Editing a minibinder against a DUF1579 protein

The target is a DUF1579 domain-containing protein from unclassified Planctomycetota.

Target sequence: MDSHMPAPGPLHQRLGALTGHWAGPEHMQPSPWSPEPQTRRGAIRGRMLDGFFVITEYEQTDDSGAVTFRGHGVYSVDPETDECLMYWFDSMGGKGGTARGGFDGNRLVFENSSPMGKHRYAYTFEDGLTVFEMAMAPEGGEWTTLMRGEYAAVD

Starting binder: SDRREEERIQRKLQEIQEKIYEIRAELRRLRRKHPGDEEAEEELEEIEEKLRRLQEIIRRLLMDPDAADPEERLERIIEVMEDLIEALRELR

Folding the sequences together gives this model.
Amino acid sequence: MDSHMPAPGPLHQRLGALTGHWAGPEHMQPSPWSPEPQTRRGAIRGRMLDGFFVITEYEQTDDSGAVTFRGHGVYSVDPETDECLMYWFDSMGGKGGTARGGFDGNRLVFENSSPMGKHRYAYTFEDGLTVFEMAMAPEGGEWTTLMRGEYAAVD
Amino acid sequence: SDRREEERIQRKLQEIQEKIYEIRAELRRLRRKHPGDEEAEEELEEIEEKLRRLQEIIRRLLMDPDAADPEERLERIIEVMEDLIEALRELR
């Protein structure tokens, strides 16, 4: 019987770290194109779909409480390679995109490439705290962190 | 990815960086020239807010490799920055 129904594996269970309601400050790091640091607040709501996929809704707000950005993520495991997958759609439009990666200890890292350069999206899961960092590196260049979010569980 | 597209994008990013420097330098100069001028300060604040909005869009393009039409958006940003520079030149 069980051979006819796929079952989630350990990596699917580990993606469960993305589920729940998380919120906290986000720090936009200085860069040559935006030399002044900025702070926002982010909220991430994640749920599991049948143990295979984590579905997330992300919302960013400014100091006035106005929504400045929204995103939708789907996280999964490639059953042929055991790589973690991230599918992402957001309020910048477009067709959405994908990134691939995996766990290194308590850190889940995804990478992608585009004409803008290489991109890294990293989640660090600690007791009651999730840290997110987004970094970019131009071709042949150094990695620069562009944003860091620090989220606590919200009951 | 297309090497020619990458080169055009990098050139646009460099041009944007230079225009940001120019706009910020002009804002500082004009504030020194018009101390206490309420009308000038209001216009300078409007320009500065527009620059912050453009910088937010740039940040998101740098963070999101699959944003729609990145080269076209960078070109539009450059065009708006040129308008801001023109507005600063007209401010007396």

These effects are computational: structures and outcomes alike come from prediction, not from an assay.

The first design makes the binder edits E6R, R59I and A68P. With the starting binder as the template, predicted affinity stays at baseline. R6 turns a repulsion from target E139 into a salt bridge, and P68 settles against target G93 and G94. I59 gives up hydrogen bonds to target S34 and Q38 but reaches L146. These changes may cancel or simply matter little, and the template is unchanged.

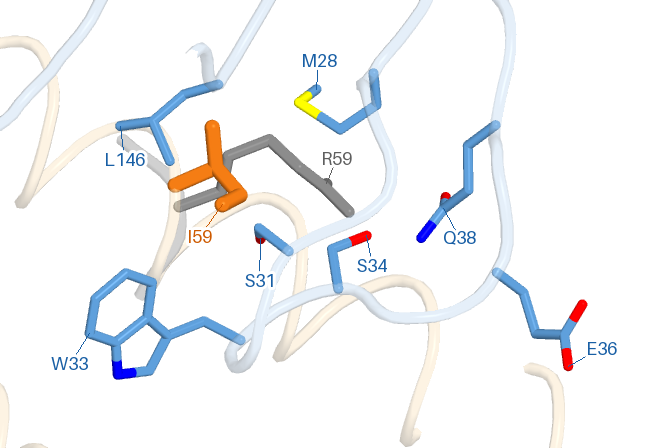
R59I near target M28, S34, Q38 and L146, with the old side chain gray, the new one orange and target residues blue. In every panel, a dashed line is a polar contact in that particular model; a bond that most other predictions lack is treated as absent in the text.

The I20V, A67P mutant is expected to bind more avidly than the template. V20 keeps its contact with target W33 and adds P35. P67 only grazes the target, but nearby binder P65 gains contacts with target W88, G97 and N112, so the rigid proline may help by shaping its loop. This design becomes the template.

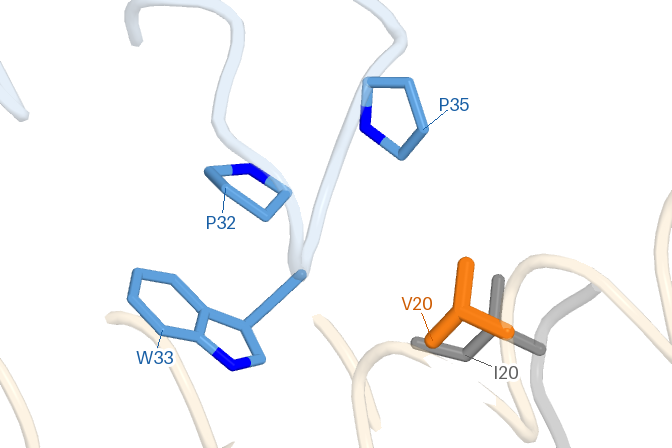
I20V beside target P32, W33 and P35.

With E6A, V20T and D64S in place, the target is predicted to be engaged better than by the template. Binder E6 and D64 sit near the acidic target residues E139 and D90, respectively. Both repulsions disappear, and S64 hydrogen-bonds to D90 instead. T20 keeps target P35 but loses W33. Charge relief is a plausible explanation, though no edit is isolated. All three carry forward.

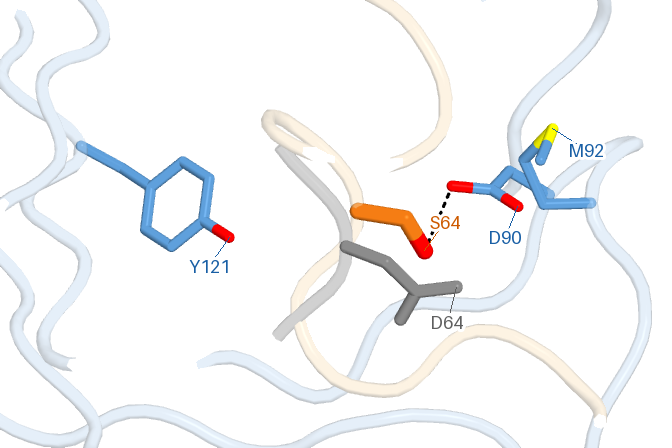
D64S beside target D90, M92 and Y121.

Relative to the template, A6W, Q10N and L61W lower predicted affinity. W6 leaves target P115 for E139, N10 keeps only its hydrogen bond to the E139 backbone, and W61 meets target M92 as leucine does. Binder S64 and R73 lose their hydrogen bonds to target D90 and M92, suggesting that the added bulk disturbs the surrounding fit. The edits are dropped.

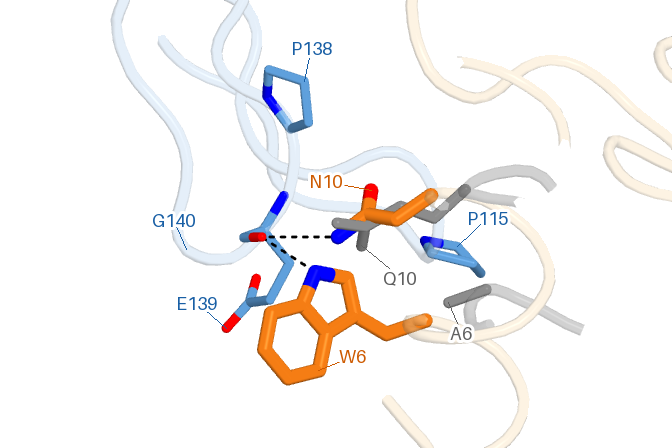
A6W and Q10N near target P115, P138 and E139.

The I57R, R60G, M63R mutant is expected to bind about as the template does. Position 57 has no lasting contact either way. G60 largely lets go of target F69 and M92, while R63 picks up F69 and hydrogen-bonds to target Y58, perhaps compensating. The template stays.

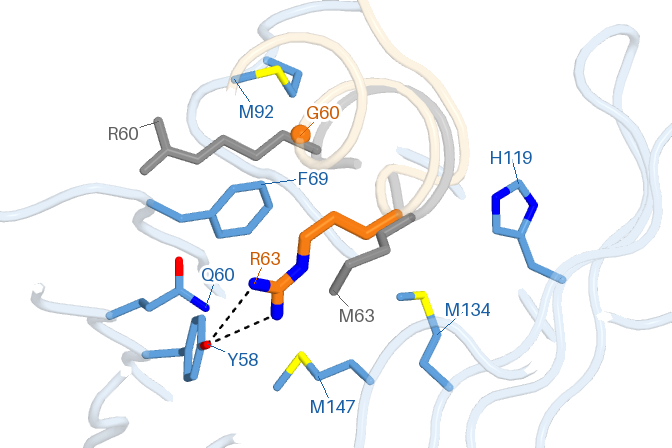
M63R and R60G among target Y58, F69, M92 and M134.

With A6M, L13T and R59F in place, predicted engagement is far worse than the template's. M6 still rests on target P115. T13 keeps a backbone hydrogen bond to target W33 but loses leucine's packing against it. F59 trades hydrogen bonds to target E36 and Q38 for nonpolar contacts with L146 and M147. Uncovering W33 or fitting in a bulky ring could each be costly, and none of the edits is kept.

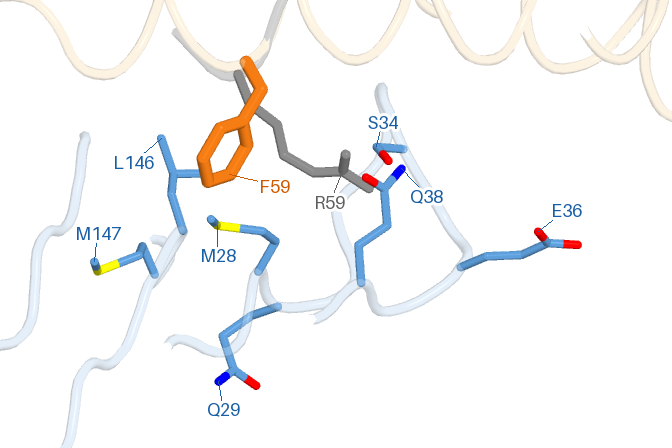
R59F near target M28, E36, Q38, L146 and M147.

Against the template, S1I, L62F and S64N raise predicted affinity. I1 gives the previously free binder tip a hold on target S113, S114 and P115. F62 retains target W33 and M136 and extends to M116, H119, M134 and L146, apparently filling this largely nonpolar pocket better than leucine. N64 exchanges the hydrogen bond to target D90 for bonds to G97 and Y121, and lies against W88. This design is the new template.

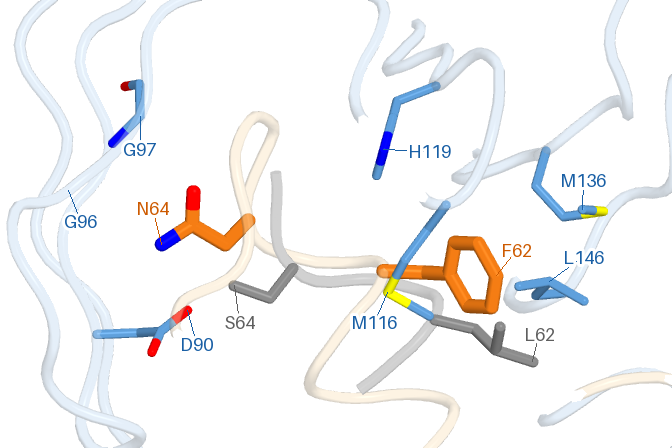
L62F and S64N among target D90, G97, M116, H119, M136 and L146.

The M63Y, P65N, P70L mutant is expected to bind far less avidly than the template. Binder P65 nestles among target M86, W88, A99, N112 and Y121, and of these N65 keeps only N112. The binder shifts, Y63 occupies part of the proline's site, and L70 loses the contact with target M116. The prolines probably provide both shape and packing. The template is retained.

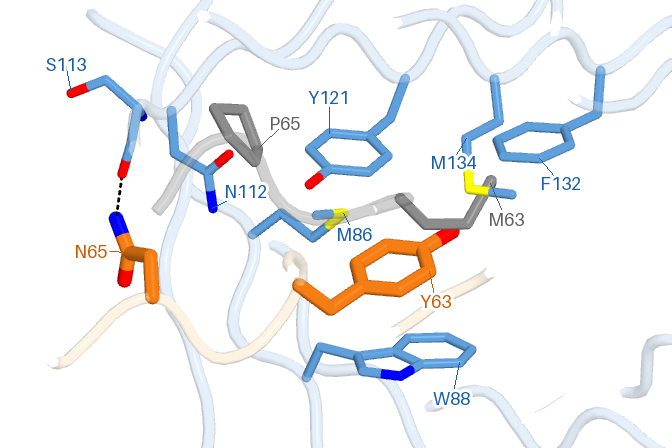
P65N and M63Y near target M86, W88, N112 and Y121, with the old binder laid onto the new pose.

With E56D and R73N in place, the target is predicted to be engaged about as well as by the template. D56 forms a salt bridge with target R40, which glutamate only brushes, while the shorter N73 loses arginine's hydrogen bond to the target M92 backbone. Gain and loss may balance, and neither edit is adopted here.

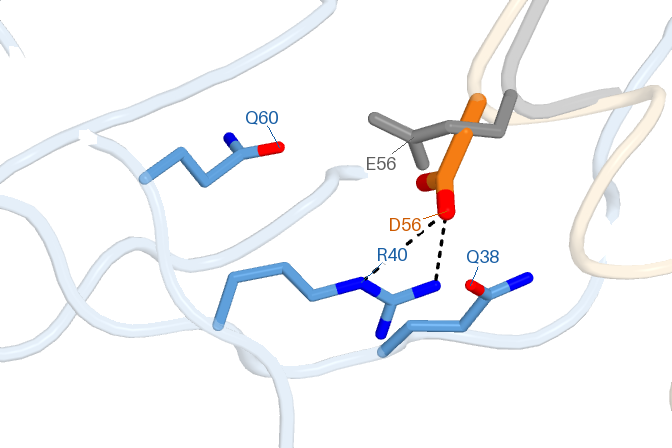
E56D beside target Q38, R40 and Q60.

With the template as the baseline, L13N, E48L and R60K sharply lower predicted affinity. Position 48 has no consistent contact, and K60 preserves arginine's contacts with target T68, F69 and M92. N13, however, all but loses target W33, and binder F62 loses contacts with target H119 and Y121. As with L13T, a smaller polar replacement for leucine is the likely cause, though again it is not tested alone. The edits are discarded.

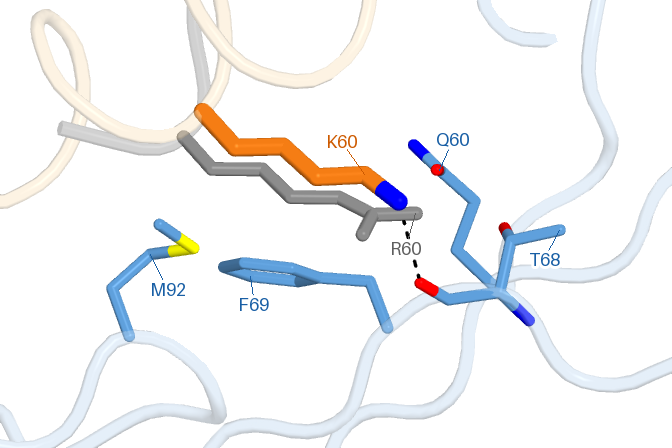
R60K beside target Q60, T68, F69 and M92.

The E5I, P67Q mutant is expected to bind much less avidly than the template. I5 slips away from target P115, as does binder A6, and Q67 gives up proline's packing against target M116 and H119. A looser binder loop may contribute, which would fit the earlier gain accompanying A67P. The template stands.

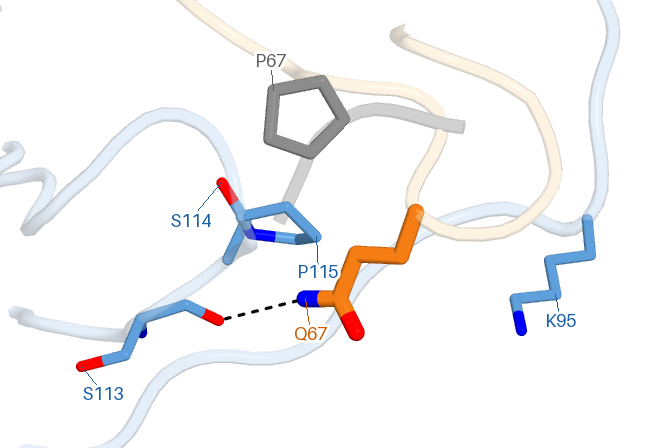
P67Q near target K95, S113, S114 and P115, with the old binder laid onto the new pose.

With E56D, M63R and A68P in place, predicted engagement is better than the template's. D56 again pairs with target R40. R63 keeps methionine's contacts with target F69 and M134, adds W88 and F132, and hydrogen-bonds to Y123; its long chain and flat, charged tip plausibly suit these aromatic surroundings. P68 rests on target M92 and G93, whereas alanine only skims G94. Each edit appears earlier in a neutral design, so the accompanying edits seem to matter. All three enter the template.

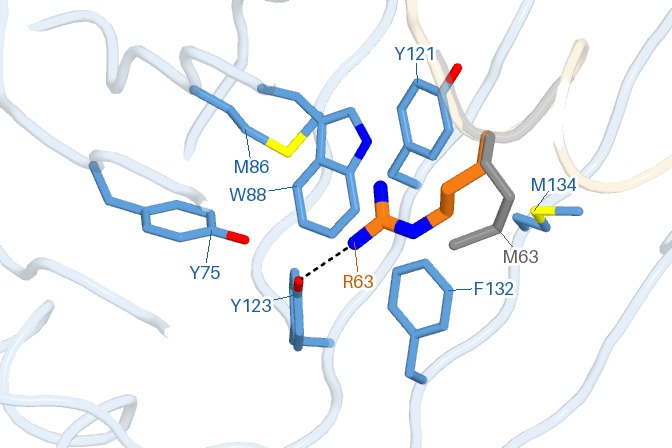
M63R among target W88, Y121, Y123, F132 and M134.

Compared with the template, D66N, D69N and R73N keep predicted affinity at baseline. N66 gains a hydrogen bond to the target backbone at G96, N73 loses the one at M92, and position 69 remains unengaged. This looks like an even exchange, and the template is kept.

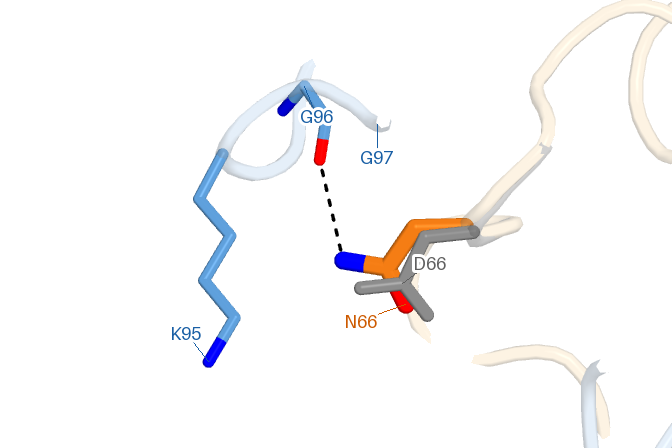
D66N beside target K95, G96 and G97.

The R59V, F62L, N64S mutant is expected to bind far less avidly than the template. V59 loses the hydrogen bonds to target S34 and Q38 and scarcely reaches M28. L62 loses target M116 and Y121, and S64 loses target W88 and G97. Reversing two earlier edits supports the value of binder F62 and N64 as a pair, although valine may share the blame. Nothing carries forward.

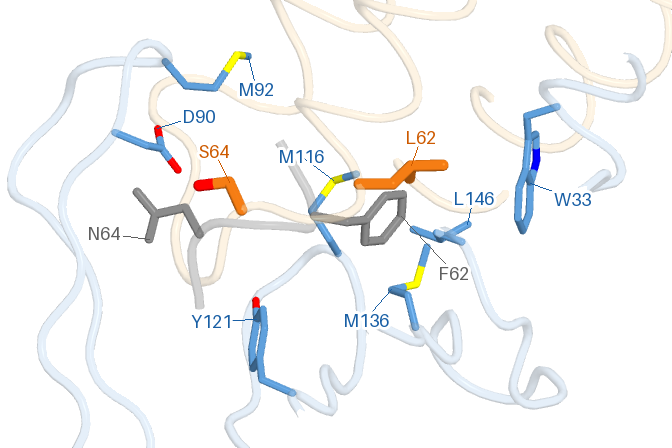
F62L and N64S among target W33, D90, M116, Y121 and M136.

With Q17A and R59I in place, the target is predicted to be engaged about as well as by the template. A17 still meets target P32. I59 replaces arginine's contacts with packing against target L146 and removes a repulsion from R40. Both designs containing I59 are neutral, so the hydrogen bonds at this position appear replaceable. The template does not change.

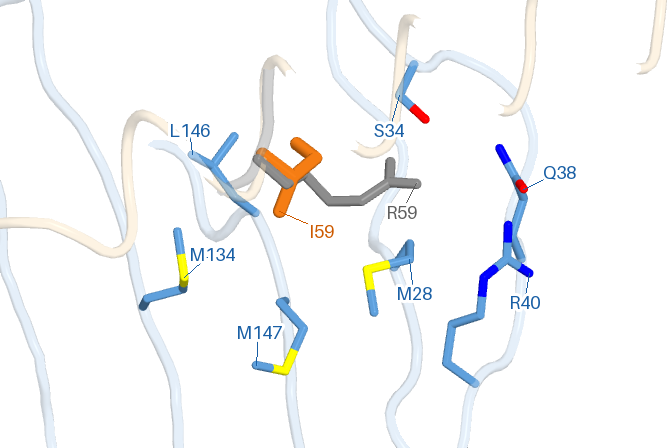
R59I near target M28, S34, Q38, R40 and L146.

The best design overall carries S1I, E6A, I20T, E56D, L62F, M63R, D64N, A67P and A68P. It is predicted to bind far better than the starting binder, with a confidently modelled interface.

Final binder: IDRREAERIQRKLQEIQEKTYEIRAELRRLRRKHPGDEEAEEELEEIEEKLRRLQDIIRRLFRNPDPPDPEERLERIIEVMEDLIEALRELR

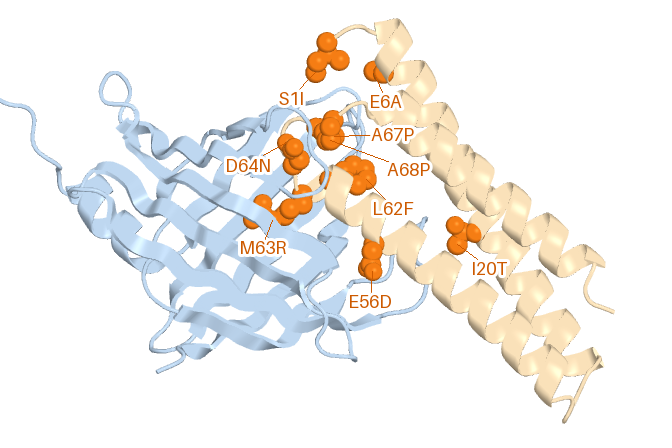
The final complex, with the target pale blue, the binder pale orange and side chains that differ from the start as orange spheres.

Because the edits come in groups, preferences at single positions are inferences. The predictions favor an interface carried by the end of the binder's second helix and the following loop: aromatic F62 in the nonpolar pocket, long R63 among the target's aromatic rings, neutral, hydrogen-bonding N64, and prolines at 65, 67 and probably 68 and 70. They also favor binder L13 against target W33, with possible support from nonpolar I1 and small A6 at target P115, and acidic D56 opposite target R40. Binder position 59 accepts arginine or isoleucine, whereas phenylalanine and valine appear only in designs predicted to be much weaker. The predictions argue against acidic side chains beside target D90, small polar ones at binder position 13, tryptophans at binder positions 6 and 61 together, and replacing the loop's prolines.